The target was Baculoviral IAP repeat-containing protein 5.

Target sequence: MDLLPEHDSMFWKIGRLKTFEDWPFQSSDNSCNPEKMAAAGFFAVGGKEEPDLVECFICSKQLDGWDPDDDPWDEHVKHHSECFFISLGKPDETSWTVYELFDLFKKYAIKECTRKLNKAIAKAKEESIRLVHEIPHIYKGLRKNSKYQS

Starting minibinder sequence: GVTPRSVLEAAKHVSADSPEALRFAANGVELFVDSLERQLVKPEYRDIPFDDLPEDAKEAVREIFRRIAALGAALEAGDFERYKELLAEVFAND

Backbone model:
């Protein structure tokens, strides 16, 4: 789907909903069921070790300690009312104007690009540390000659 | 201020593993999206829901999303040269 880069993108409710496989409160009778959680901007991030840990796709606010009677939208407002997604007040994606869609996507894209860049930086640092530990063993002979190398 | 020219100039001096890279990425993404929106989406369509757009305007919005995805992929790969190329291409048409 061209407007949706992928259905499993965290930008769209349908993509966020797919992250709730291990969510403790699966019943439609629960106020914090997966559908309601996704509609409030949350996706699950804690895996099996922290199954009720969620994050907002726009403001990155993380919440846990959910009660089955919690209303996810109200909890999001309570804990971070300044979130742009919450301030917009339009959980129905089909009601977004083009202006609102681009403002949301800019915020999401900056968040995702920053996360991806931080991940790339961390991987590069990890490789550098590994090479530094290996270089002394590889260059023992080269160390004898390095006094006249650039 | 932060302008397309200033972002492209700063890009010549930013390494991927510096704090400046994060600011560069954020400024670049914002200007990239704003430039594409300005080039491809008529101002009169900006207050209309996506589903109500004419098909050619919908396709313009889809193109913007595809180009943003390419920008994100370049950053995920640590490919700053590709990132700069994508920025320069968009800004050259603005």
């Amino acid at each position: 789907m061209d407007l949706l880069p992928e259905h499993d993108s965290m930008f769209w409710k349908i993509g966020r909903l797919k992250t709730f496989e291990d969510w403790p409160f699966q019943s439609s009778d629960n106020s914090c069921n997966p559908e309601k959680m996704a509609a409030a901007g949350f996706f699950a991030v804690g895996g099996k070790e922290e199954p009720d840990l969620v994050e907002c796709f726009i403001c990155s606010k993380q919440l846990d300690g959910w009660d089955p009677d919690d209303d996810p939208w109200d909890e999001h407002v309570k804990h971070h009312s300044e979130c742009f997604f919450i301030s917009l007040g339009k959980p129905d994606e089909t009601s977004w104007t083009v202006y609102e869609l681009f403002d949301l996507f800019k915020k999401y894209a900056i968040k995702e690009c920053t996360r991806k860049l931080n991940k790339a930086i961390a991987k590069a640092k990890e490789e550098s540390i590994r090479l530094v530990h290996e270089i002394p063993h590889i260059y023992k002979g080269l160390r004898k000659n390095s006094k006249y190398q650039s | 201020g932060v302008t397309p020219r200033s972002v492209l100039e700063a890009a010549k001096h930013v390494s991927a593993d510096s704090p400046e890279a994060l600011r560069f990425a954020a400024n670049g993404v914002e200007l990239f999206v704003d430039s594409l929106e300005r080039q491809l989406v008529k101002p009169e369509y900006r207050d209309i829901p996506f589903d109500d757009l004419p098909e050619d305007a919908k396709e313009a919005v889809r193109e913007i999303f595809r180009r943003i995805a390419a920008l994100g992929a370049a950053l995920e790969a640590g490919d700053f040269e590709r990132y700069k190329e994508l920025l320069a291409e968009v800004f050259a048409n603005d």

All structures and binding outcomes here were predicted by a computer model, and none were measured in the lab.

The first step, Arg46Tyr in a binder loop, ranked about level with the starting design, which stayed the baseline. Both residues made backbone-to-backbone hydrogen bonds with the target's Val98 and Tyr99. Tyrosine gave up packing against Tyr99 and added a hydrogen bond from its backbone to target Thr97. The backbone may have mattered more here than the side chain.

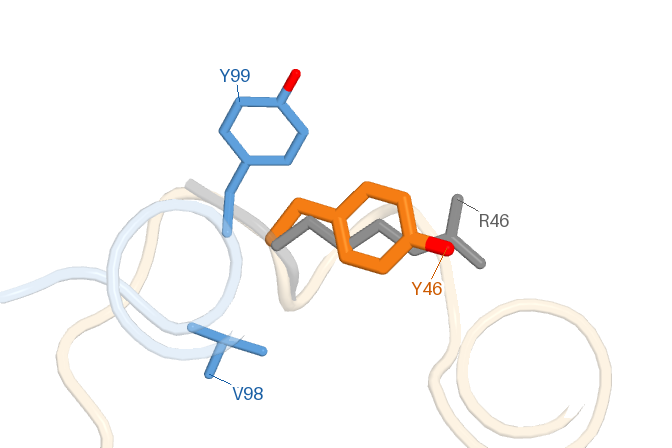
Arg46Tyr, with the old side chain in gray, the new one in orange, and target Val98 and Tyr99 in blue. Each close-up shows one of several predicted models, with close polar atoms joined by dashes; a bond that most other predictions lack is treated as absent in the text.

Asp34Tyr, on the binder's second helix, ranked worse. Aspartate had formed a salt bridge with the target's Lys106, whereas tyrosine only grazed that lysine. A neutral ring was probably a poor substitute for the charge pair.

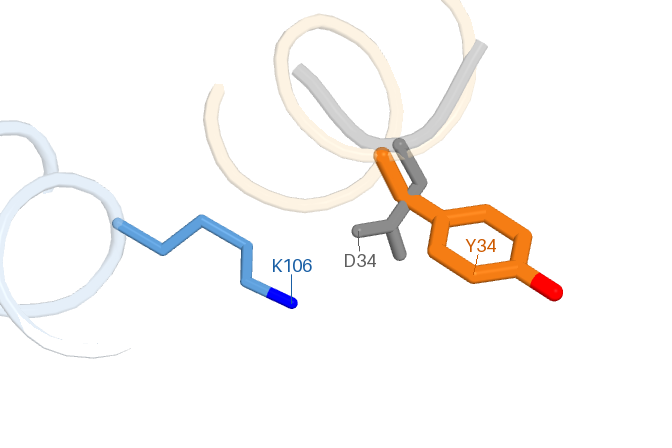
Asp34Tyr beside target Lys106.

On the binder's third helix, Arg62Glu had a negative predicted effect. Arginine had rested against the target's Asp2, and glutamate found no lasting partner. The mutation put a negative charge near another, so repulsion was a plausible cause.

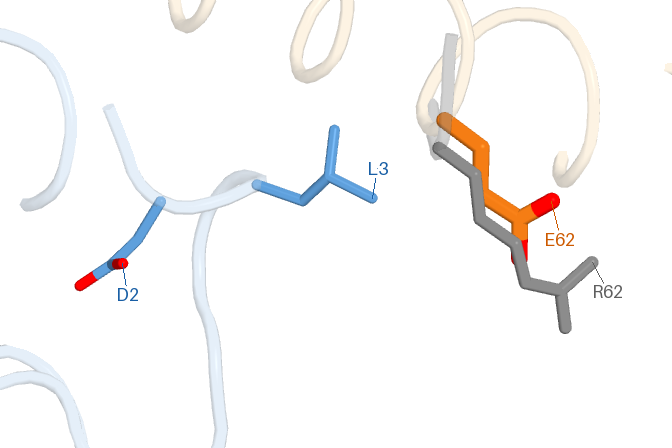
Arg62Glu with target Asp2 and Leu3.

Ala26Ile, on the second helix, left the ranking essentially unchanged. Alanine had hardly reached the target's Ile110, and the larger isoleucine packed against it. Meanwhile, binder Arg62 lost touch with target Asp2, which may have offset the added hydrophobic contact.

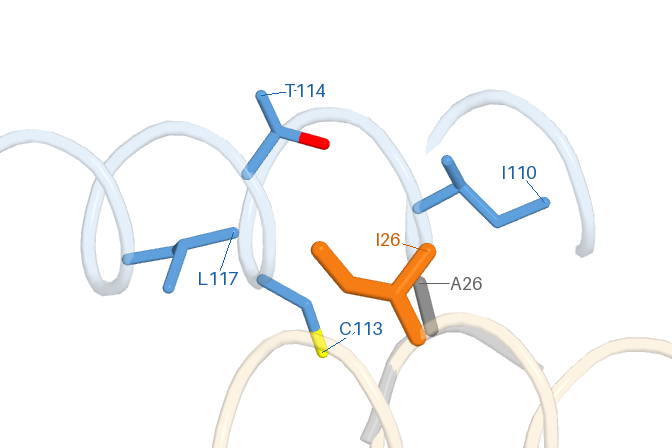
Ala26Ile with target Ile110, Cys113, Thr114 and Leu117, the old binder overlaid on the new pose.

Ile68Val, on the third helix, was superior by the score and became the baseline. Valine is one carbon smaller than isoleucine, and both sat against the target's Phe105. Elsewhere, binder Arg62 gained a hydrogen bond to the backbone of target Asp2, so the benefit may have come from a subtle shift in how the chains met.

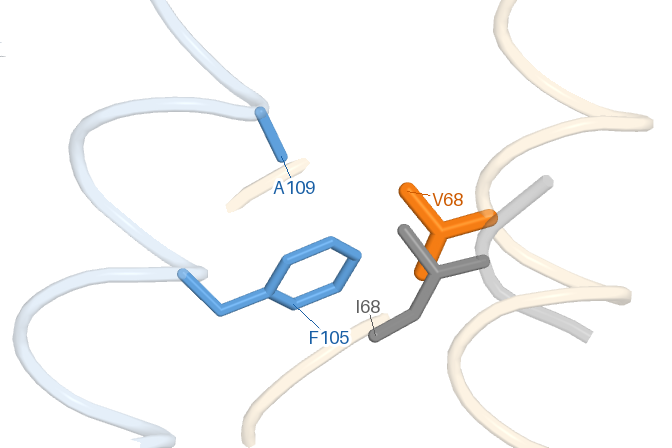
Ile68Val beside target Phe105 and Ala109.

At the same position, Val68Tyr ranked about the same, and valine stayed. Tyrosine extended the contact from the target's Phe105 to Ala109 and Cys113. However, binder Arg62 lost its new hydrogen bond, and binder Val41 and Leu75 parted from target Phe102 and Leu117, respectively. Since a large ring matched valine, small size alone could not explain valine's advantage over isoleucine.

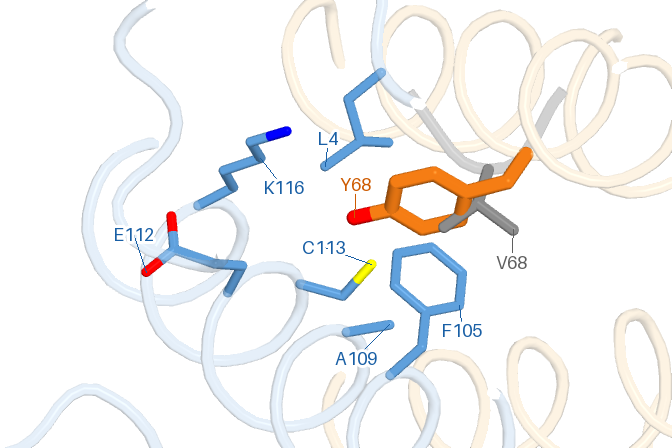
Val68Tyr among target residues including Phe105, Ala109 and Cys113.

The predicted effect of Ala16Asn, in a binder loop, was neutral. Alanine had only brushed the target's Ile121, and asparagine made no consistent contact, suggesting that this position contributed little to the interface.

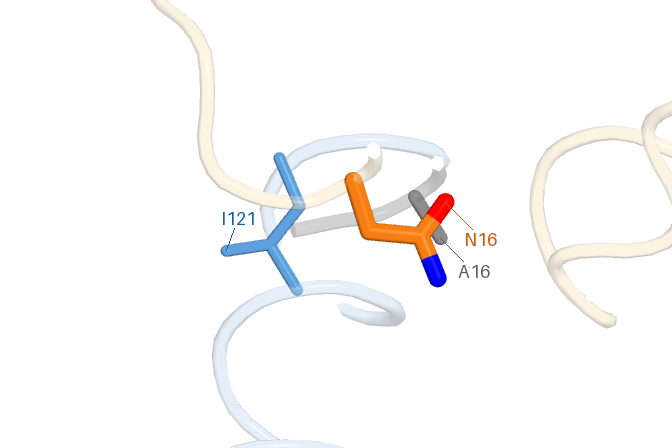
Ala16Asn near target Ile121.

Another loop mutation, Asp51Lys, came out even with the baseline. Lysine lay against the target's Thr94, which aspartate had scarcely reached. Even a charge reversal was tolerated here, perhaps because there was no salt bridge with the target to break.

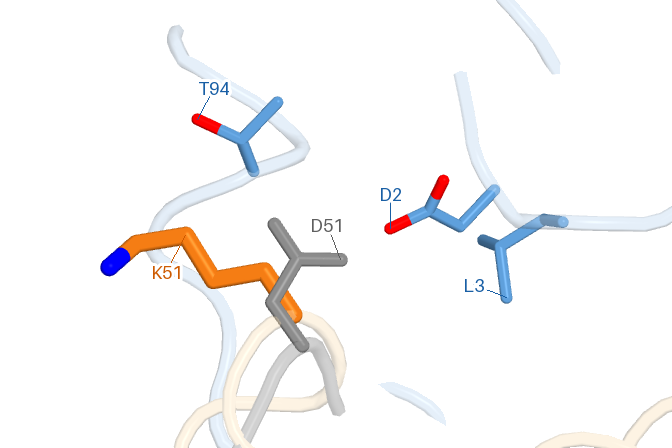
Asp51Lys with target Asp2, Leu3 and Thr94.

Nearby, Ile48Leu ranked better and joined Ile68Val in the baseline. Before and after, this loop residue made a backbone-to-backbone hydrogen bond with the target's Val98, so the contacts did not explain the gain. Leucine branches farther from the backbone than isoleucine does, which might have suited the loop's shape.

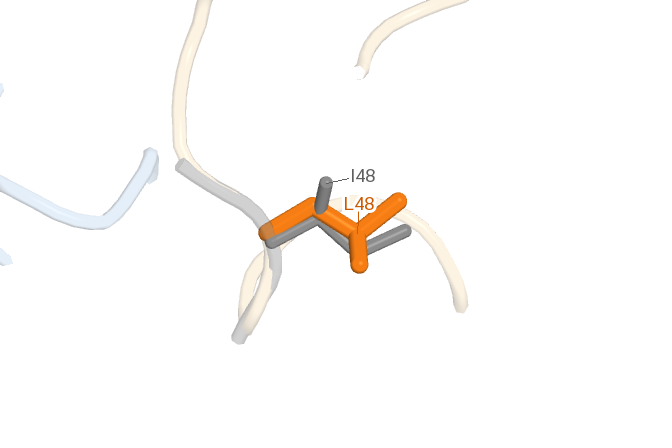
Ile48Leu, with no target residue near enough to be drawn.

Glu37Phe, on the second helix, made no real difference to the score. Glutamate had leaned on the target's Phe102, and phenylalanine reached Val98 and Tyr99 as well. Among other shifts, binder Val41 lost target Phe102 and binder Leu75 lost target Leu117. The ring seemed to suit this hydrophobic patch, but gains and losses may have cancelled out.

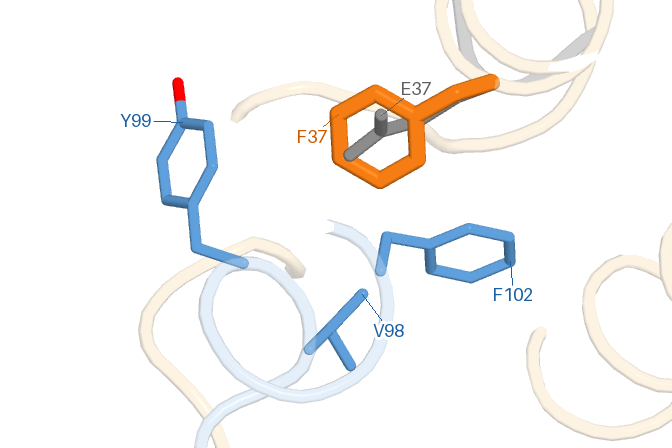
Glu37Phe with target Val98, Tyr99 and Phe102, the old binder overlaid on the new pose.

The loop mutation Phe50Ile also ranked alongside the baseline. Phenylalanine had touched the target's Met1. Isoleucine instead nestled among target Leu3, Trp12, Val98 and Leu101, and its backbone hydrogen-bonded to that of Trp96. This richer set of contacts brought no predicted advantage, and phenylalanine stayed.

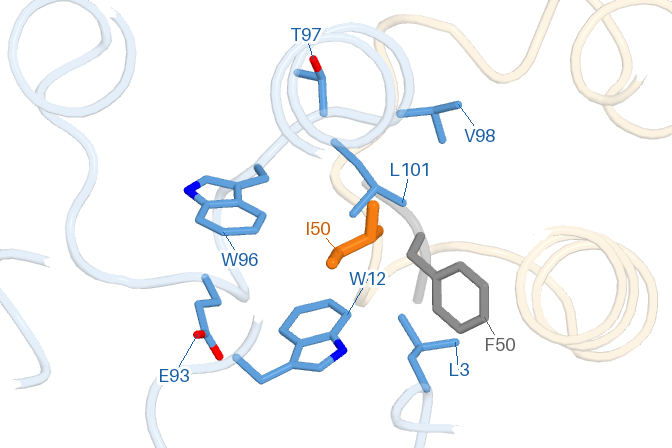
Phe50Ile among target residues including Leu3, Trp12, Trp96, Val98 and Leu101.

Leu75Phe, on the third helix, was inferior by the score. Leucine had spanned the target's Cys113 and Leu117, while phenylalanine kept only Leu117. Some contacts formed elsewhere, but binder Leu22, Val29 and Val41 lost their packing with target Asn118, Ile110 and Phe102, respectively. The rigid ring probably fitted less neatly between the helices.

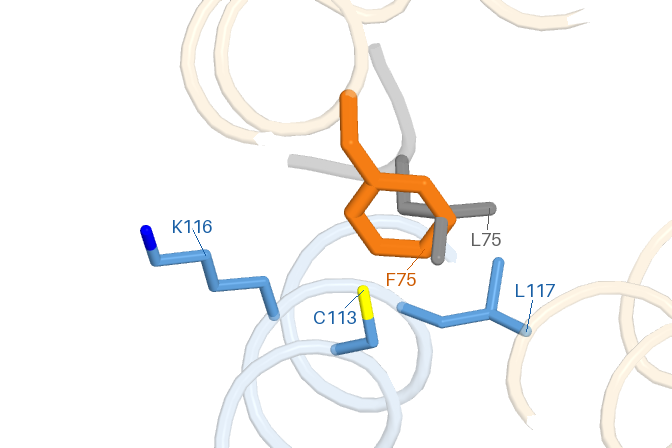
Leu75Phe beside target Cys113, Lys116 and Leu117.

Back in the loop, Phe50Asn had a neutral predicted effect. In place of the contact with target Met1, asparagine hydrogen-bonded to the target backbone at Glu93 and Trp96 and touched Leu101. Aromatic, branched and polar residues had now ranked alike here, suggesting that the loop had several comparable ways to meet the target.

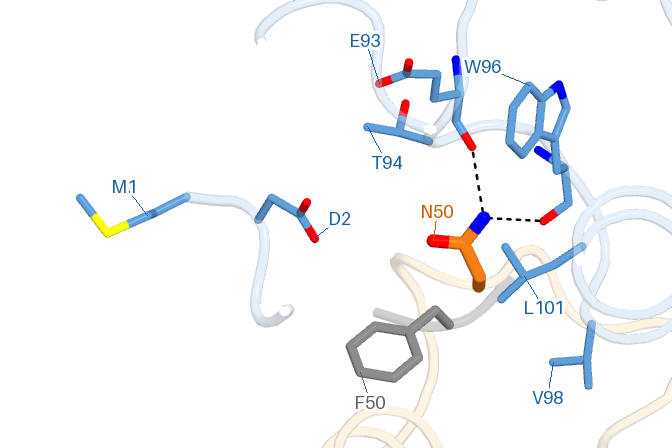
Phe50Asn among target residues including Met1, Glu93, Trp96 and Leu101.

The next step, Ile64Arg on the third helix, ranked worse. Arginine still lay against the target's Phe102, as isoleucine had, but binder Val41 lost that ring and binder Glu30 lost target Lys106. A long, charged side chain likely sat poorly in this hydrophobic cluster.

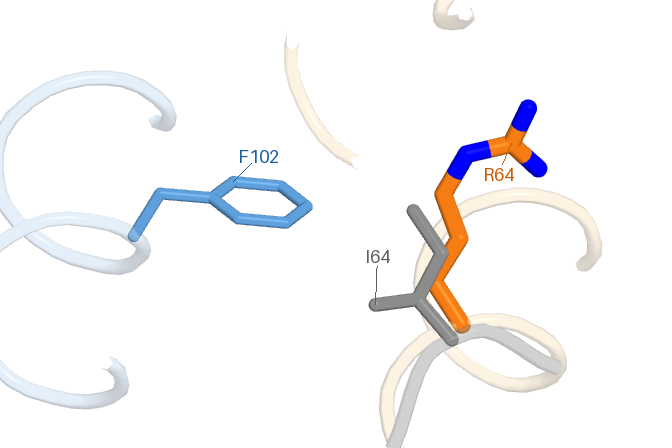
Ile64Arg beside target Phe102.

For Val41Ala, in the loop after the second helix, the predicted effect was negative. Valine had touched the target's Phe102, while alanine held no stable contact and binder Leu40 met the ring instead. Reduced hydrophobic bulk may have been responsible. The lost contact alone was an incomplete explanation, since it had also vanished in variants that held their rank.

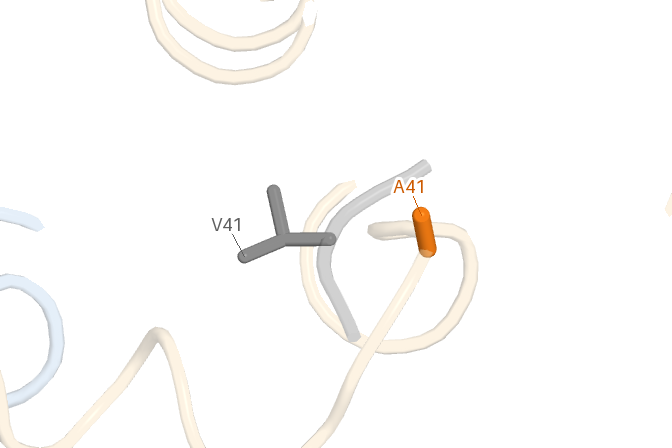
Val41Ala, with the old binder overlaid on the new pose and no target residue near enough to be drawn.

Leu48Met roughly tied with the baseline, so leucine stayed. Methionine preserved the loop's backbone hydrogen bond with the target's Val98. Like leucine, it has no branch next to the backbone, which fitted the idea that isoleucine's shape had been a handicap here.

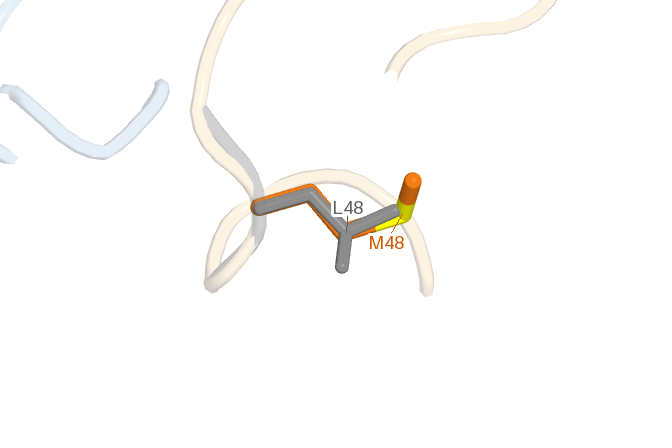
Leu48Met, with no target residue within drawing range.

Glu76Met, on the third helix, was far inferior by the score. Both residues packed against the target's Lys116, but binder Glu30 lost target Lys106 and Ile110, and binder Val41 lost target Phe102. Glu76 had formed salt bridges with target Lys116 or Lys119 in several other variants, though not in this baseline. Removing a negative charge near those lysines was therefore a plausible cause of the large drop.

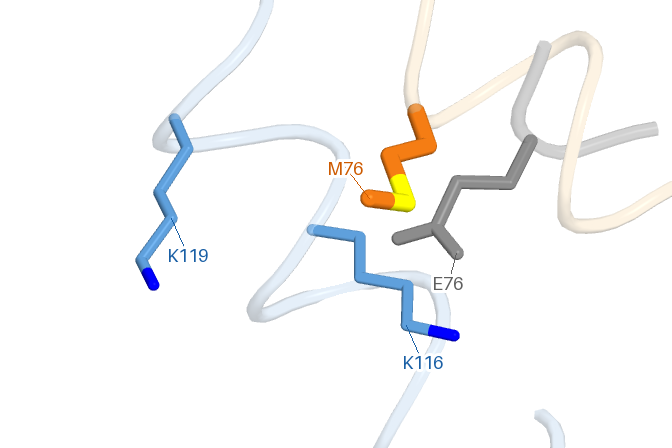
Glu76Met beside target Lys116 and Lys119.

The best design overall carried Ile48Leu + Ile68Val. It ranked far better than the start, and its interface was predicted with confidence.

Final sequence: GVTPRSVLEAAKHVSADSPEALRFAANGVELFVDSLERQLVKPEYRDLPFDDLPEDAKEAVREIFRRVAALGAALEAGDFERYKELLAEVFAND

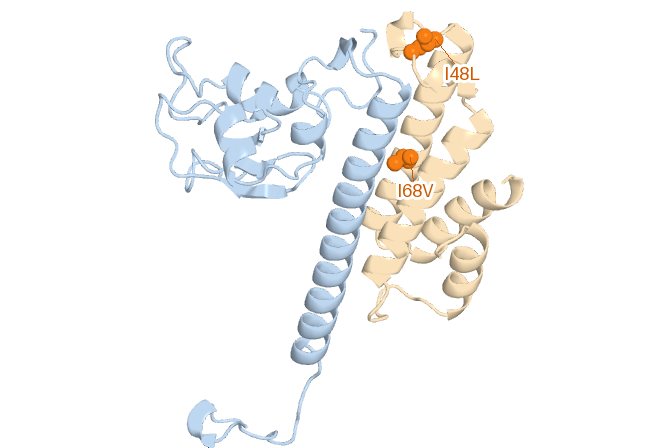
The final complex, with the target in pale blue, the binder in pale orange, and the side chains changed by Ile48Leu + Ile68Val as orange spheres.

Against this target, the predictions favored a hydrophobic binder face running along the target's helix. Binder Val41, Val61, Ile64 and Phe65 gathered around target Phe102, and binder Phe65 and Val68 met target Phe105. Farther along, binder Leu22, Val29, Leu75 and Phe80 covered the target from Ala109 to Asn118. Valine was preferred to isoleucine at binder position 68, where tyrosine did about as well as valine.

The predictions also favored complementary charges around that face: binder Asp34 opposite target Lys106, binder Arg62 opposite target Asp2, and especially binder Glu76 near target Lys116 and Lys119. In the binder's loop, positions 46 and 48 supplied backbone hydrogen bonds to the target's Val98 and Tyr99 segment, with leucine or methionine preferred at 48. Binder positions 16, 26, 37, 46, 50 and 51 tolerated the mutations tried, though extra contacts there brought no gain. The changes to avoid, by these predictions, were removing or reversing the complementary charges, putting arginine at binder position 64, shrinking 41 to alanine, and placing a bulky ring at 75.